Q: The target is a DUF6647 family protein from Microvirga: MDGEWINEVTQFVAEETRSQVPEVCVRSAPAEVLNALVPSAVARKSHGETLAAVYVAATREILMVQDLNPATPLARSYLAHELVHAQQFGRGAHERASCLGALEGEAYNVQALYLHTRTSNNDGDAFIFQVLGMFQSACGYAN

The starting nanobody, numbered sequentially along its chain, is: QVQLQESGGGLVQAGGSLRLSCAASGNIRSILTMGWYRQAPGKEREFVAAISRRGNTEYADSVKGRFTISRDNAKNTVYLQMNSLKPEDTAVYYCASGNLRYWGQGTQVTVSS

A: All structures and effects of replacements here are inferred from a computer model, not measured.

Q: What does A50V/S52F/R54I/L100M do to the binder?

A: In its CDR2, A50 rests on target F127 and M134, S52 on F127, and R54 on D123, while L100 in CDR3 meets target M134. The mutant is predicted to impair binding severely, so the start remains the parent sequence. The model cannot place it reliably, which leaves no contacts to explain the loss.

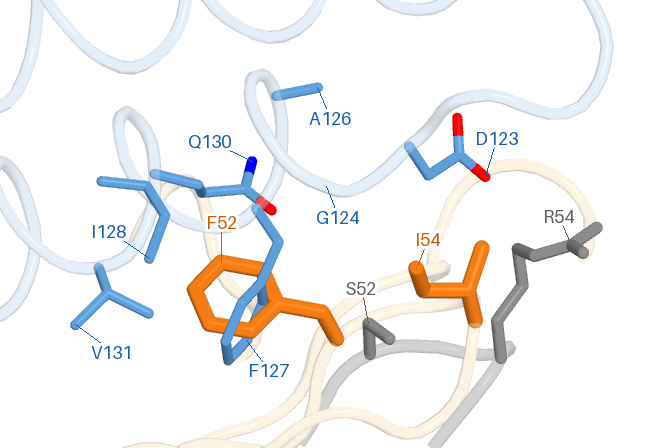
S52F and R54I are laid onto the earlier pose near target D123 and F127, with old side chains gray, new ones orange and target residues blue. Dashes in these pictures mark polar contacts in a single prediction; some don't hold up in repeat predictions, and the text doesn't count them.

Q: What about S52N/L100A, where the old residues touch target F127 and M134, respectively?

A: Computed binding goes up, and this becomes the parent sequence. N52 stays on target F127, while A100 only grazes S137. The backbone of binder T33 gains a hydrogen bond to target Q130, and binder N99 now meets target N109. The loops may settle better, but neither replacement can be credited alone.

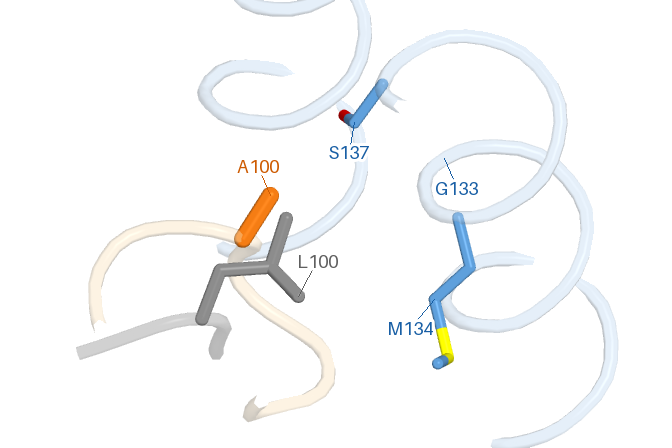
L100A is shown beside target M134 and S137.

Q: How does S30R/L32F/N52S/N56S fare?

A: In CDR1, S30 brushes target L113, and L32 lies against L113, H116 and Q130. Both asparagines touch target F127. The mutant is predicted to boost binding, and all four replacements carry forward. F32 adds target A112 and A126, R30 just reaches E16, and both serines hydrogen-bond to D123. Target Q130 loses its hydrogen bonds to binder T33 but gains one to the G98 backbone. The broader ring and the hydroxyls facing an acid could both contribute.

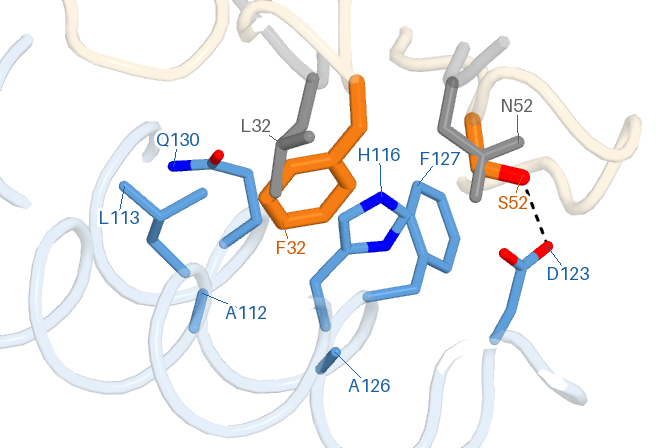
L32F and N52S appear among target A112, H116, D123, A126 and F127.

Q: And F32W alone?

A: The phenylalanine sits against target A112, L113, H116, A126 and Q130, all in helices. The predicted effect is positive, so W32 enters the parent sequence. It trades target L113 for F127 and hydrogen-bonds to Q130, while binder F47 picks up target V131. Tryptophan probably suits this site because it combines a wide surface with a ring NH that can donate a hydrogen bond.

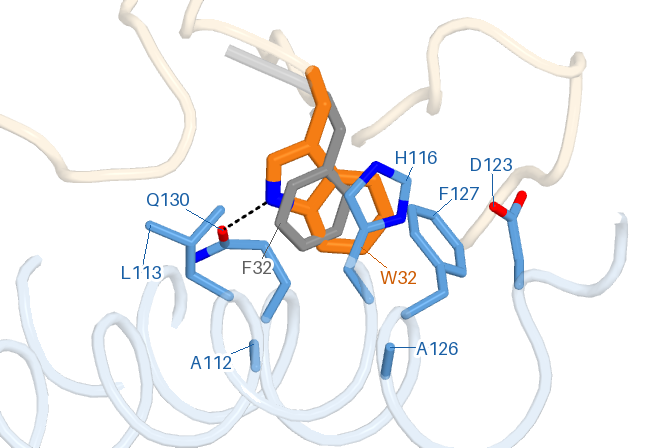
F32W is surrounded by target A112, H116, A126, F127 and Q130.

Q: What happens with R30S/S56I/G98P/N99Y?

A: In the parent sequence, R30 forms a salt bridge with target E16, S56 hydrogen-bonds to D123, the G98 backbone bonds to Q130, and N99 touches N109. Computed binding goes down sharply, and the mutant is dropped. The bridge and both bonds vanish, Y99 makes only faint contacts, and binder W32 loses target A112, A126 and F127. Proline has no backbone NH to donate, which may be one of several causes.

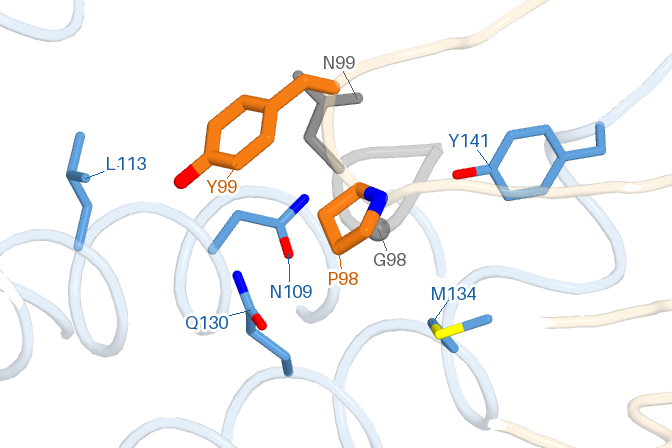
G98P and N99Y are drawn with target N109, L113 and Q130.

Q: What does S52F do on its own?

A: The serine hydrogen-bonds to target D123 and lies against F127. The mutant is far less likely to bind, by the model, so serine stays. F52 touches both residues without the hydrogen bond. Binder R54 also loses its packing against D123, and W32 loses target A126 and F127, suggesting that the ring crowds its neighbours.

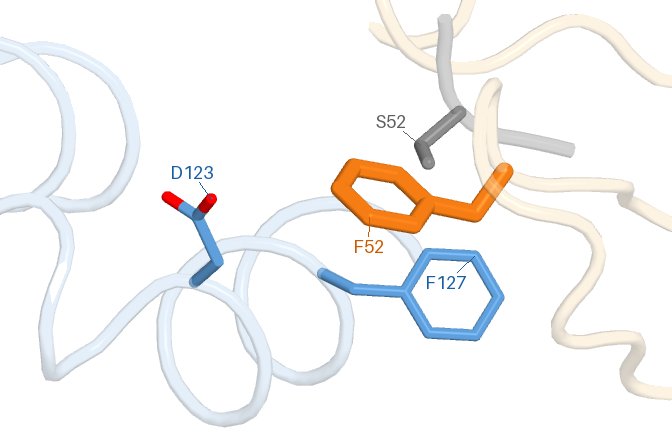
S52F is shown with target D123 and F127.

Q: And S52R, replacing that same serine beside target D123 and F127?

A: It is predicted to diminish binding and is not kept. R52 retains F127 and forms a salt bridge with D123, but binder R54 and S56 stop packing against that aspartate, and S56 loses its hydrogen bond. The new charge pair seems not to repay the contacts it displaces.

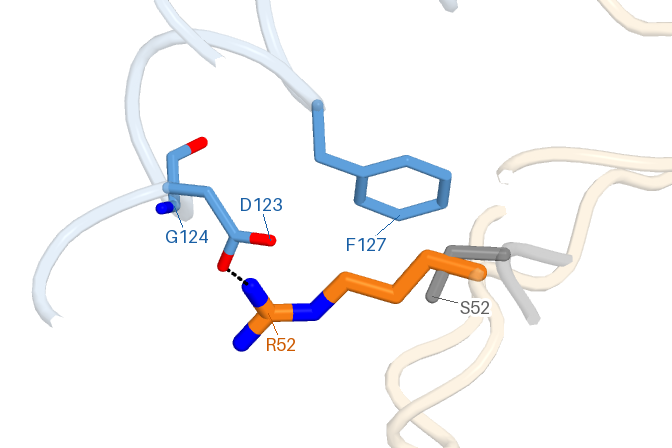
S52R appears beside target D123, G124 and F127.

Q: What about T57R?

A: This CDR2 threonine only skims target F127. Computed binding is essentially unchanged, and the parent sequence stands. Arginine skims F127 too, so this side chain probably contributes little to the interface.

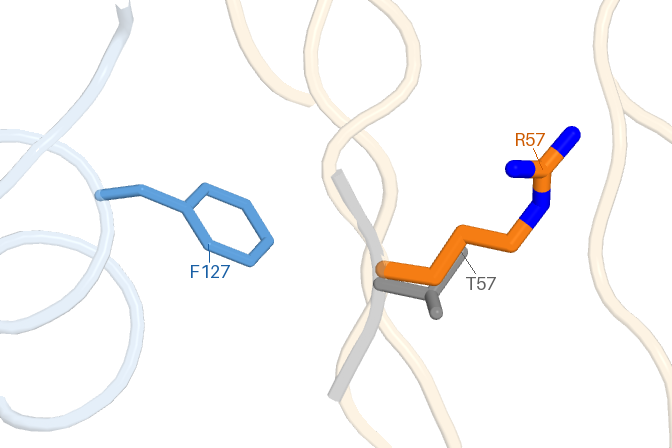
T57R is drawn with target F127.

Q: How does T33L/S56N turn out?

A: Binder T33 sits against target F127 and Q130, while S56 touches F127 and hydrogen-bonds to D123. The predicted effect is strongly negative, and both are discarded. No dependable bound structure emerges to explain it. Earlier parent sequences accommodate N56, which casts suspicion on the bulkier L33 without isolating it.

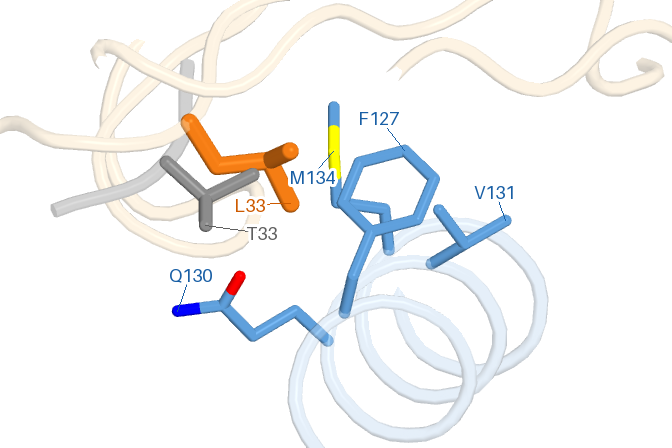
T33L is shown among target F127, Q130, V131 and M134.

Q: What of G98N/A100N in CDR3?

A: G98 bonds through its backbone to target Q130, and A100 lightly touches S137 and Y141. The pair is predicted to impair binding greatly and is left behind. N98 touches Q130 without that bond, N100 makes only glancing contacts, and binder W32 exchanges target A112, A126 and F127 for L113. The loop may need glycine's small size or flexibility, though A100N could share the blame.

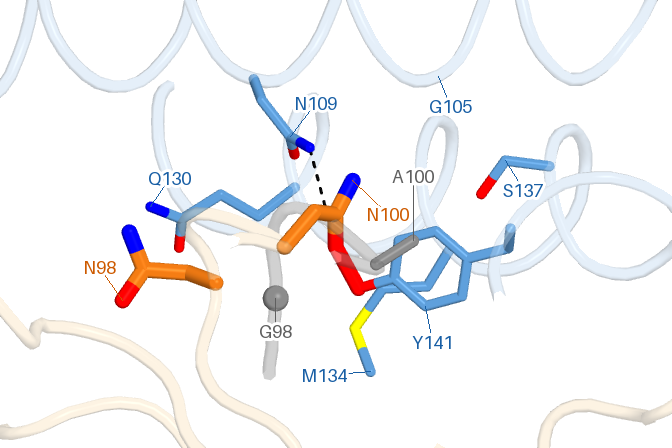
G98N and A100N appear with target N109, Q130, S137 and Y141.

Q: And R30M/I51V/S52I/S97I?

A: Binder R30 pairs with target E16 and S52 bonds to D123, while I51 and S97 graze F127 and M134, respectively. Computed binding falls steeply, so nothing carries forward. The mutant's placement is too uncertain to read contacts from, although neither methionine nor isoleucine could supply those polar side-chain interactions.

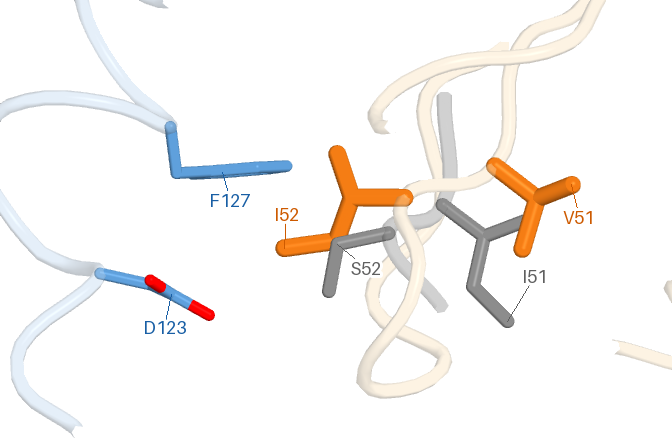
S52I and I51V are drawn near target D123 and F127.

Q: What does W32L do?

A: The tryptophan spans target A112, H116, A126, F127 and Q130, hydrogen-bonding to the last. With leucine the nanobody is less likely to bind, by the model, so W32 stays. L32 reaches only target A112, L113 and H116. Binder S52 and S56 also lose their bonds to target D123, and F47 loses V131, so the large ring may help seat the rest of the binder.

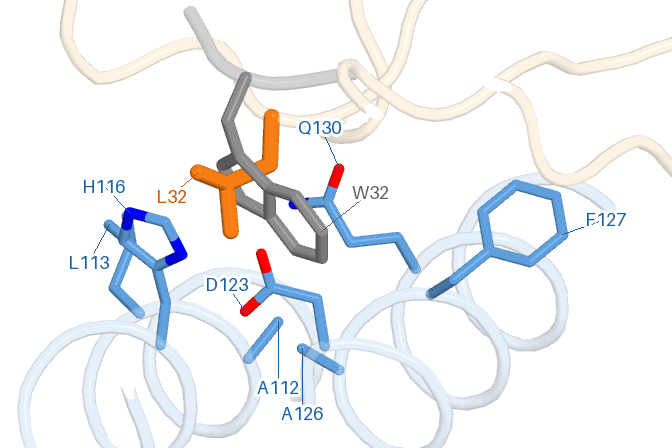
W32L is shown among target A112, L113, H116, F127 and Q130.

Q: How about R30I/T33I/G35N/S52R?

A: R30 bridges to target E16, T33 meets F127 and Q130, G35 lies just within reach of M134, and S52 bonds to D123. The mutant is predicted to diminish binding greatly and is set aside. No trustworthy complex is available to show why. S52R is unfavorable alone, but the share of each replacement here is unknown.

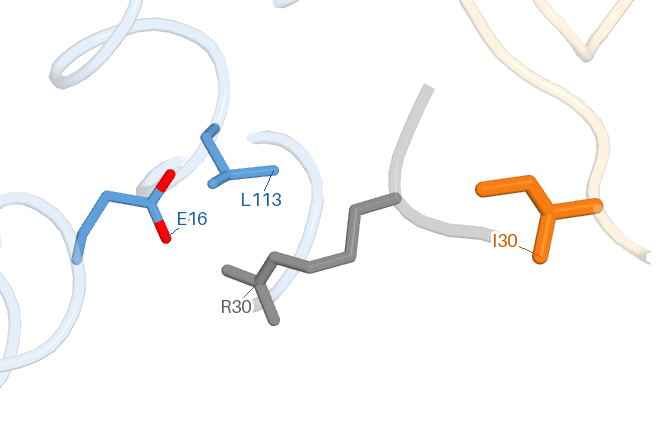
R30I is laid onto the earlier pose beside target E16 and L113.

Q: What happens with S97L, where the serine has only a light contact with target M134?

A: The predicted effect is large and negative, so S97 remains. Leucine finds no stable target contact, yet binder W32 loses target A126 and F127, and framework R45 loses its hydrogen bond to the backbone of target A138. Extra bulk at the base of CDR3 may shift how the whole binder sits.

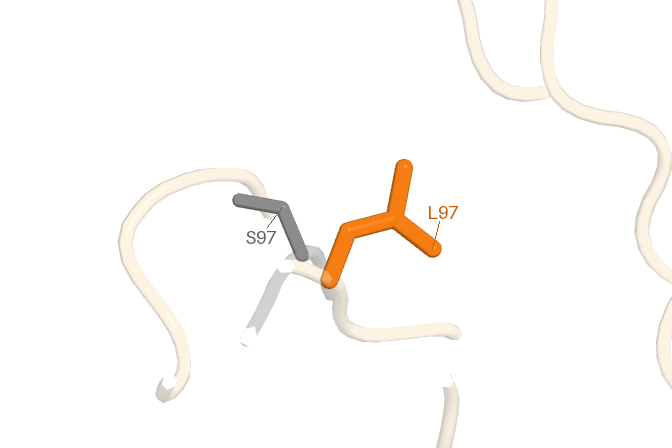
S97L is shown with no target residue close enough to draw.

Q: And R54T?

A: The arginine lies against target N121 and forms a salt bridge with D123. The predicted effect is about neutral, and the parent sequence keeps R54. Threonine hydrogen-bonds to D123 instead, suggesting that a polar partner is enough here, even without a positive charge.

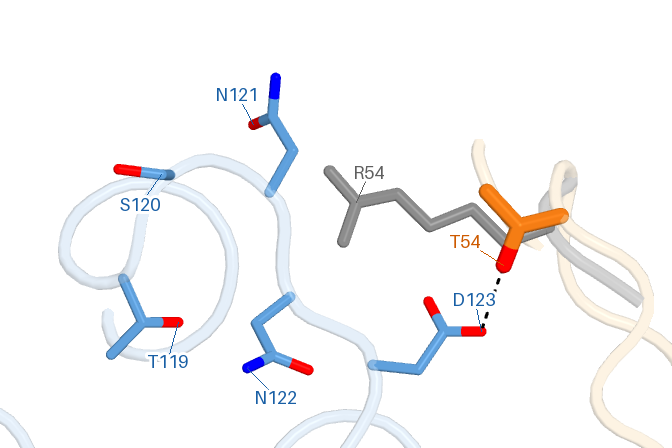
R54T appears beside the target loop from T119 to D123.

Q: What does S52R/R54S/S56L/N99D do?

A: The three CDR2 residues all engage target D123, and N99 touches target N109. Computed binding stays about level, and the mutant is not adopted. R52 bridges to target D123 and hydrogen-bonds to H116 and Q130. S54 bonds to target D123, L56 rests on D123 and F127, and D99 keeps N109. Binder W32, however, loses target A112, A126 and F127. Shortening residue 54 may make room for R52, whose new bonds could offset those losses.

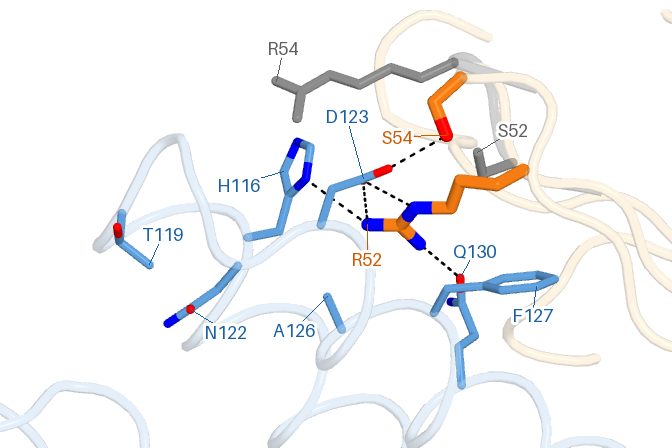
S52R and R54S are drawn with target H116, D123, F127 and Q130.

Q: How does S52N/S56G/T57I/G98S fare?

A: Both serines bond to target D123, T57 brushes F127, and the G98 backbone bonds to Q130. The mutant is much less likely to bind, by the model, and is dropped. All three bonds disappear, and although S98 hydrogen-bonds to target N109 and touches M134, binder W32 and R45 lose contacts too. The combined losses probably outweigh that gain.

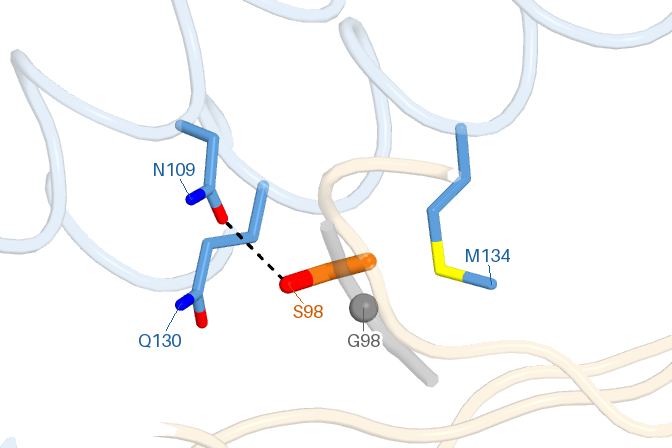
G98S is shown near target N109, Q130 and M134.

Q: And T33I/S52A?

A: T33 rests on target F127 and Q130, while S52 touches F127 and bonds to D123. The pair is predicted to impair binding, so the parent sequence holds. Both new residues keep the packing, but alanine cannot make the hydrogen bond. Binder W32 also loses target Q130, and R54 no longer packs against D123. The missing hydroxyl, the extra bulk at 33, or both could be responsible.

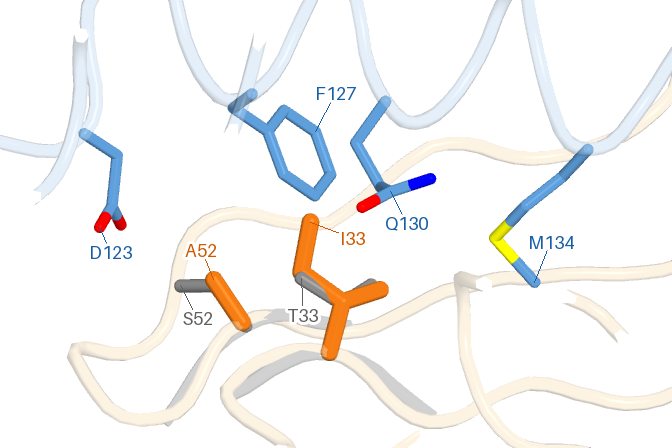
T33I and S52A appear with target D123, F127 and Q130.

Q: Which sequence comes out best overall?

A: The one carrying S30R/L32W/N56S/L100A, with position 52 back at serine. Its interface is modelled with confidence, and it is predicted to improve binding greatly over the start: QVQLQESGGGLVQAGGSLRLSCAASGNIRRIWTMGWYRQAPGKEREFVAAISRRGSTEYADSVKGRFTISRDNAKNTVYLQMNSLKPEDTAVYYCASGNARYWGQGTQVTVSS

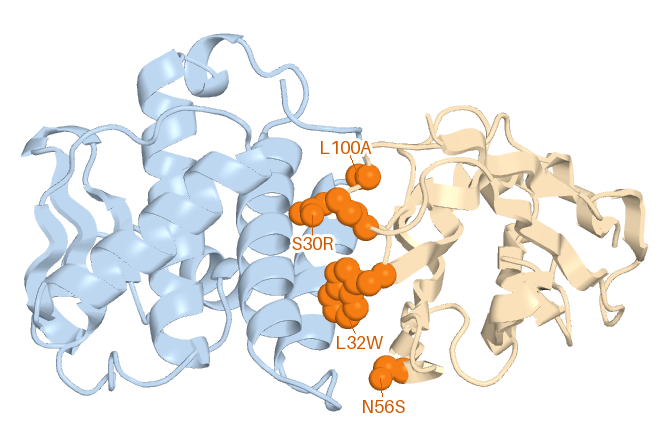
The whole final complex shows the target in pale blue and the binder in pale orange, with side chains that differ from the start as orange spheres.

Q: What does this target want from a binder?

A: The predictions favor tryptophan at binder position 32, spanning the target's helical surface from A112 to Q130 and hydrogen-bonding to Q130. Around target D123 and F127, they favor small hydrogen-bond donors at 52 and 56, with arginine or threonine at 54. Position 57 tolerates arginine.

The favored design also keeps T33 on target F127 and Q130, the G98 backbone bonded to Q130, R30 paired with target E16, and a small A100, though no single replacement isolates these. Its framework residues Y37, R45, F47 and E58, never varied, cover the target from F127 to A138.

The predictions argue against bulk at 97, an aromatic ring at 52, and arginine at 52 with its neighbours unchanged. They also suggest caution in replacing T33 or G98, since every mutant that does so lowers computed binding.